# Substitutions in a minibinder against a Thalassotalea phosphodiesterase

A tryptophan, the bulkiest side chain in the site, sits on a strand of the target, an RNA 2',3'-cyclic phosphodiesterase from unclassified Thalassotalea. Facing it is a 75-residue minibinder with three helices. Every structure and binding change described here is a computational prediction, not an experimental observation.

Target sequence: MHRCFFGLNPNTVDKNIIAGWRGKCLPENNKNVAVNNFHITLAFLGNINSSQIKQLIDSANDIKLDSGLINIHLNQLGFWAKPKVLFLATTKQSKALVKLANSCMQVAVNADIKVAEHKPYVAHLTLARKVKYLPILDSAIDNTVNFQLEFQQFCLFESLSTPNGVKYRVIKSWPLHPIS

Starting binder: MENMTEKELYKKIKEILAEVVRLYEENPGEKSEEELIPLYYMLIDALMGGKDDYKDVIEEARELLAEAKEEIRKQ

The two are predicted to dock like this:
Amino acid sequence: MHRCFFGLNPNTVDKNIIAGWRGKCLPENNKNVAVNNFHITLAFLGNINSSQIKQLIDSANDIKLDSGLINIHLNQLGFWAKPKVLFLATTKQSKALVKLANSCMQVAVNADIKVAEHKPYVAHLTLARKVKYLPILDSAIDNTVNFQLEFQQFCLFESLSTPNGVKYRVIKSWPLHPIS
Amino acid sequence: MENMTEKELYKKIKEILAEVVRLYEENPGEKSEEELIPLYYMLIDALMGGKDDYKDVIEEARELLAEAKEEIRKQ
Repeated sequence: MHRCFFGLNPNTVDKNIIAGWRGKCLPENNKNVAVNNFHITLAFLGNINSSQIKQLIDSANDIKLDSGLINIHLNQLGFWAKPKVLFLATTKQSKALVKLANSCMQVAVNADIKVAEHKPYVAHLTLARKVKYLPILDSAIDNTVNFQLEFQQFCLFESLSTPNGVKYRVIKSWPLHPIS
Repeated sequence: MENMTEKELYKKIKEILAEVVRLYEENPGEKSEEELIPLYYMLIDALMGGKDDYKDVIEEARELLAEAKEEIRKQ
């Protein structure tokens, strides 16, 4: 059994820029998401077997996007106070992004994977968990949330437990532009 | 829950997650969006994050779900 999800993987430069902003603008948090684990979830799949993974990969090959690349402007610091999740959010989810997330979910449903479907899809990049209060940003520094992310592919990830915490491994990637 | 295996804890989180989705489907409205969407993503995050988060998340999720049911009755 493999714990899997579809997601968008920011490149290393963007991950480091976001981590730099977090370290500069936010208080230290012991439950920070590891920089290498930064991602935007499209669809959570859960524990699935190798046969289901093969079927997912084959079905995901048929996902088509008309818009080419996926662009996400992370421009808000968000906080879900009751579950204590601090995240980056966008004020506008493109139609292409929502369609991709829903297509990933539908591929799982068609593979007879028992998923908890998102209703609705909310794109976000988690920064930290177990955050008790929305941090007060220091007005004396530039604390602007302004990360323009461009994605050339979407990914099937596996979540792996390691001695140093969870690691997300890309099993398969699909281009978000027409295959030449 | 102190003696539960990782697989049992994972299954318990999945059961809570399924109930969150069912409640949202059965009770559309502003209170459901406010209470259930954040809870949904907290549970998804925990499931991706592995066993170190499961135990704490289950107890907190049970409390949040009970509170959400109360708030949803008001809509």

Binder helix 2 lies across target W80, P83 and F44. Helix 1 runs along the target loop from K114 to P120, and helix 3 meets target K82, K84 and K130. Each candidate is built on the working design, the best so far, and compared with it. Substitutions always refer to the binder.

## Candidate 1: P38Y

I'd call P38Y a heavy loser for predicted binding. Binder P38, in helix 2, packs against target W80 and P83. With tyrosine there, the model cannot place the binder reliably, so there are no new contacts to read. The compact proline ring probably fits a space too tight for tyrosine.

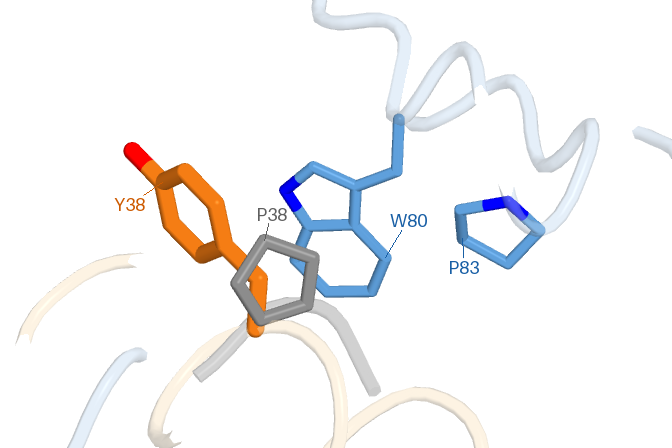
P38Y beside target W80 and P83, with the old side chain in gray, the new one in orange and target residues in blue. The close-ups each come from a single predicted structure, whose polar contacts are dashed; the description keeps to bonds found in a majority of the models.

## Candidate 2: Y40R

The entry for Y40R lists its predicted effect on binding as essentially null. Binder Y40, in helix 2, lies against target A116, E117 and H118 and hydrogen-bonds to the backbone of A116 and H118. Arginine keeps the H118 packing and bonds to the backbone of K119 and P120 instead. One set of loop contacts seems to replace another of similar worth. Y40 stays.

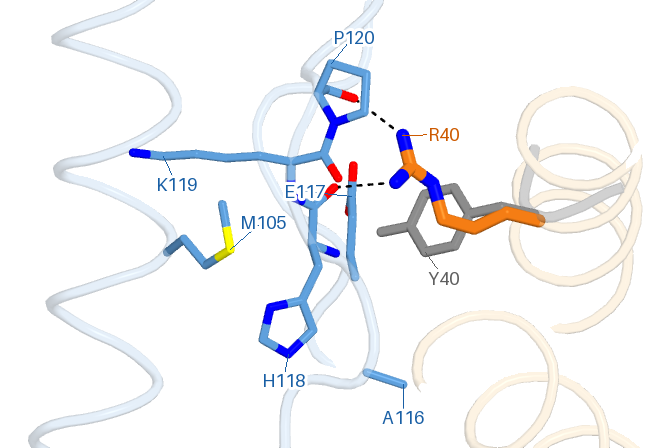
Y40R with the target loop from A116 to P120.

## Candidate 3: G49Y

Our model suggests that G49Y severely hinders recognition of the target. Binder G49, in the loop after helix 2, only grazes target V166 and Y168. Tyrosine adds packing on target R129 and V166, while binder E25 loses its salt bridge to target K119. The added contact may come at the cost of a turn that needs glycine's small size and flexibility.

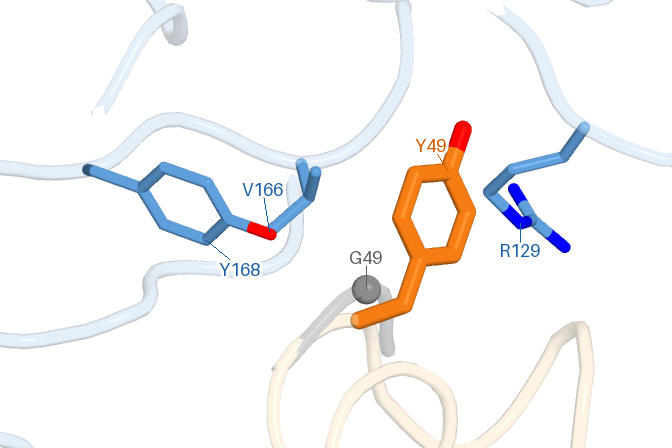
G49Y near target R129, V166 and Y168.

## Candidate 4: M48E

I'd call M48E a winner for predicted binding. Binder M48, at the end of helix 2, nestles among target F5, T41, F44 and Y168, and its backbone hydrogen-bonds to target S159. Glutamate keeps all of this and adds hydrogen bonds to target H39 and T41. The pocket has aromatic walls but also polar groups, and a carboxylate on a similarly long side chain appears to satisfy both. M48E enters the working design.

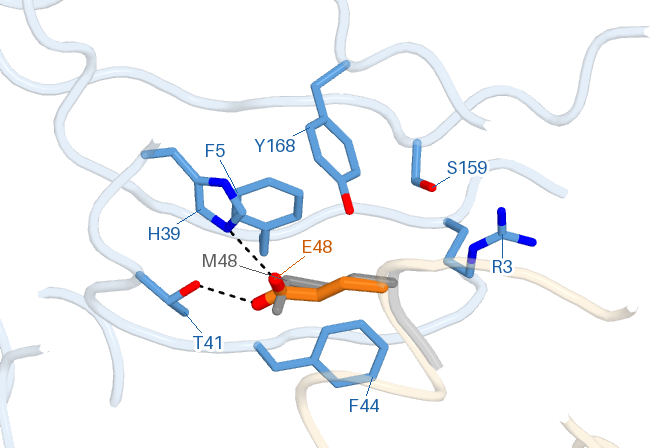
M48E among target F5, H39, T41, F44, S159 and Y168.

## Candidate 5: L17F

The predicted effect of L17F on binding is strongly unfavorable. Binder L17, in helix 1, rests on target A116, whereas phenylalanine makes no lasting contact with the target. Binder K14 and Y40 also lose hydrogen bonds to the backbone of that target loop. The rigid ring probably fits poorly where leucine sat and disturbs its neighbors.

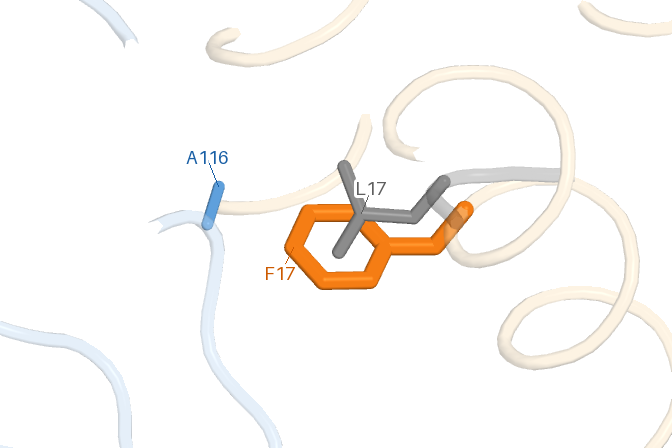
L17F next to target A116.

## Candidate 6: Y10D

Our model suggests that Y10D greatly weakens recognition of the target. Binder Y10, in helix 1, covers target G46 and N47 and hydrogen-bonds to the N47 backbone. Aspartate forms a salt bridge with target R3 and a hydrogen bond to N47, but the ring's packing is gone, and binder L17 leaves target A116. Surface coverage seems to matter more here than a charge pair.

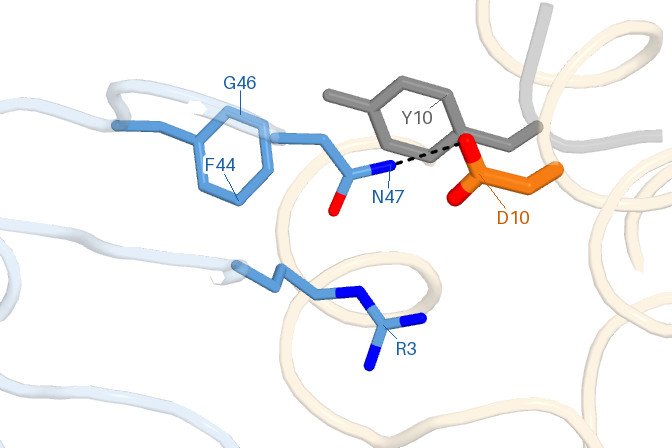
Y10D with target R3, F44, G46 and N47.

## Candidate 7: K7E and M42Y

I'd call K7E with M42Y a winner for predicted binding. Position 7, in helix 1, has no persistent target contact as either lysine or glutamate. Position 42, in helix 2, packs on target P83 as both methionine and tyrosine, so the contacts do not explain the gain. Aromatic rings often sit well on proline, and a more negative binder may suit this lysine-rich site, but neither substitution can be credited alone. Both are carried forward.

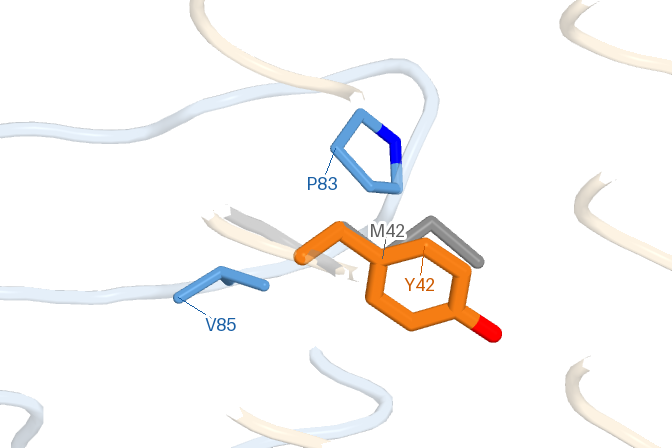
M42Y beside target P83 and V85.

## Candidate 8: Y40R

On the updated working design, the entry for Y40R again lists a roughly null predicted effect on binding. Arginine gives up tyrosine's contacts with target A116 and E117, lies along H118 and K119, and bonds to the backbone of K119 and P120. The loop's exposed backbone appears to accept either long hydrogen-bond donor. Y40 is retained.

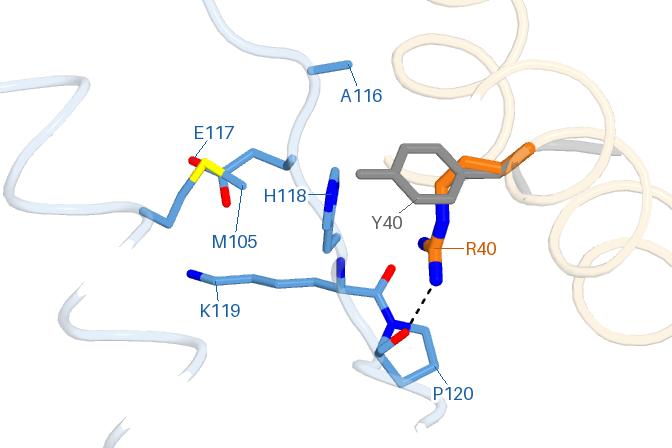
Y40R alongside target A116, E117, H118, K119 and P120.

## Candidate 9: Y54D

Our model suggests that Y54D leaves recognition of the target about unchanged. Binder Y54, in helix 3, only brushes target R3, and aspartate makes no stable target contact. Elsewhere, binder D52 gains a salt bridge to target K31, while binder E6 and E60 lose theirs to target R3 and K84. The ring seems to contribute little in this pose, and the substitution is not kept.

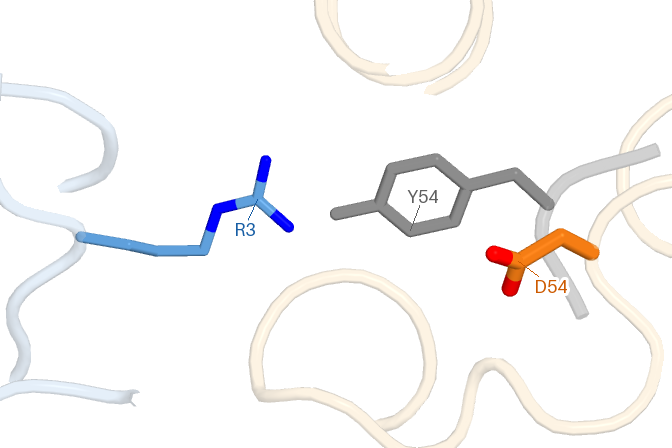
Y54D near target R3.

## Candidate 10: E6W

I'd call E6W a major loser for predicted binding. Binder E6, early in helix 1, forms a salt bridge with target R3. Tryptophan packs against R3 instead, and the bridge from binder E60 to target K84 also disappears. Candidate 9 loses both bridges at little cost, so the large, nonpolar ring itself may be the problem at this polar spot.

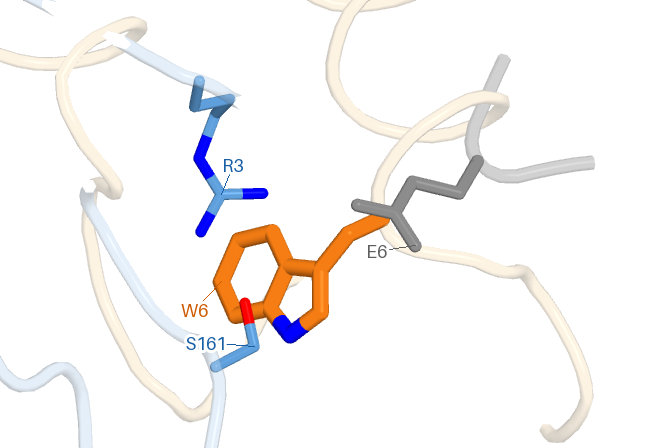
E6W with target R3 and S161.

## Candidate 11: D45S

The predicted effect of D45S on binding is close to null. Binder D45, in helix 2, forms a salt bridge with target R129 in the working design, and serine replaces it with a hydrogen bond to the same arginine. A small polar partner appears to be enough, even without a charge. D45 stays.

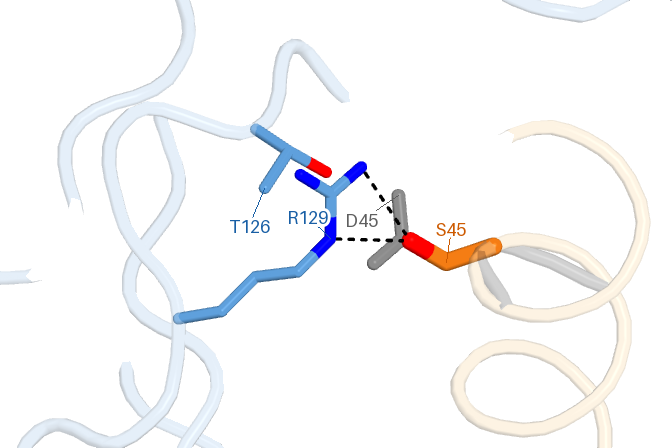
D45S beside target T126 and R129.

## Candidate 12: Y54R

Our model suggests that Y54R sharply hinders recognition of the target. Where tyrosine lightly touches target R3, arginine puts a second positive charge close to it. In helix 1, binder L17 and V21 come off target A116, and binder Y24 comes off target K119. Since aspartate is tolerated at position 54, charge repulsion is a likelier cause than loss of the ring.

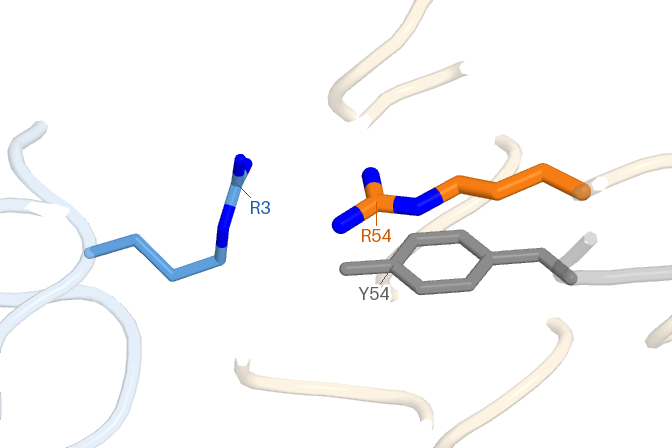
Y54R near target R3.

## Candidate 13: K51Y

I'd call K51Y a winner for predicted binding. Binder K51, in the loop between helices 2 and 3, makes only glancing contact with target S161. Tyrosine packs on target R129 and K130, whose long, positively charged side chains plausibly suit an aromatic ring better than another lysine.

The surroundings adjust too. The binder G50 backbone bonds to R129, and binder Y54 bonds to target R3. Binder Y10 gains packing on R3 while losing target G46 and its bond to the N47 backbone, and the salt bridge from binder E6 to R3 goes. K51Y joins the working design.

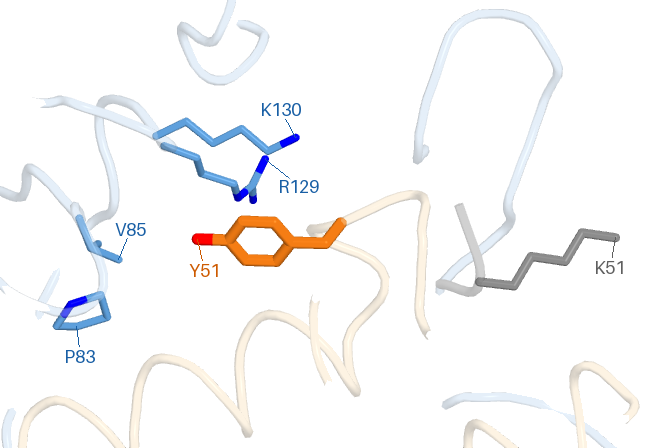
K51Y with target P83, V85, R129 and K130, the old binder laid onto the new pose.

## Candidate 14: K14A and D45H

The entry for K14A with D45H lists the predicted effect on binding as unfavorable. Binder K14, in helix 1, now only skims target K114, and alanine has no regular contact. Histidine at 45 packs on target T126 but gives up the salt bridge to R129. The bonds from binder G50 and Y54 are lost, as is Y51's packing on target K130. Serine at 45 keeps a bond to R129 and is tolerated, so losing that link may matter, though the two substitutions cannot be separated. Neither is kept.

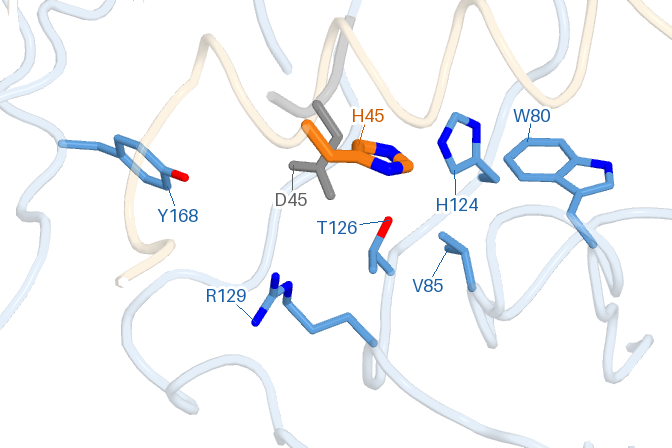
D45H among target W80, V85, H124, T126, R129 and Y168.

## Candidate 15: E25S and Y42G

Our model suggests that E25S with Y42G hinders recognition of the target. Binder E25, in helix 1, is by now at the fringe of target E117, and serine makes no consistent contact. Glycine at 42 gives up the packing on target P83, only grazing it and V85, and binder L17 slips off target A116. Lost packing and glycine's tendency to loosen a helix are plausible causes, but E25S may share the cost. The working design is unchanged.

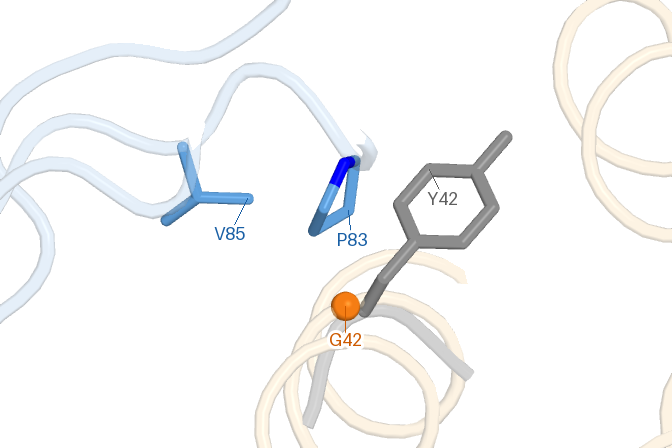
Y42G beside target P83 and V85.

## The final design

The best design is candidate 13, which carries K7E, M42Y, M48E and K51Y. It has a confidently modelled interface and is predicted to bind far better than the starting design.

Final binder: MENMTEEELYKKIKEILAEVVRLYEENPGEKSEEELIPLYYYLIDALEGGYDDYKDVIEEARELLAEAKEEIRKQ

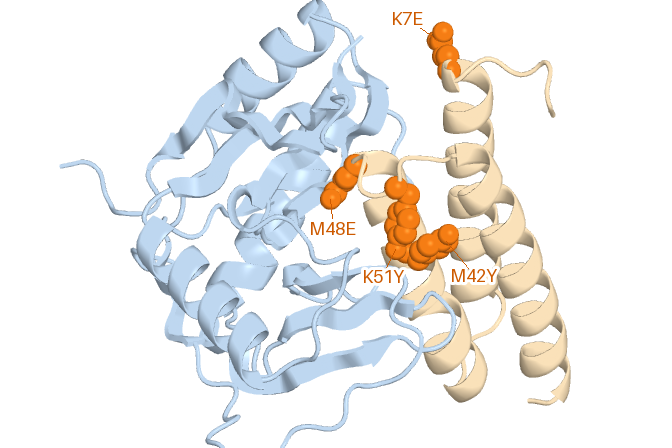
The final complex, with the target in pale blue, the binder in pale orange and the side chains that differ from the start as orange spheres.

## What this target wants

The predictions favor an interface built on helix 2, with glutamate at binder position 48 packing among target F5, T41 and F44 and bonding to H39 and T41. They favor compact proline at 38 against target W80 and P83, and a substantial side chain such as tyrosine at 42, though that position changes only in paired substitutions. Binder Y41 covers target W80, V122 and H124, and binder I44 and L47 cover target F44, but these positions are untested.

Around that core, the model prefers tyrosine at 51 against target R129 and K130, tyrosine at 10 over target R3 and N47, leucine at 17 on target A116, and glycine at 49. Position 45 accepts aspartate or serine as a partner for R129, and position 40 accepts tyrosine or arginine along the target loop.

The predictions argue against larger aromatic rings at 6, 17, 38 and 49, against trading the ring at 10 for a short acid, and against positive charge at 54 beside target R3. A new contact alone is no guarantee of better predicted binding, since several substitutions that make one also disturb contacts elsewhere.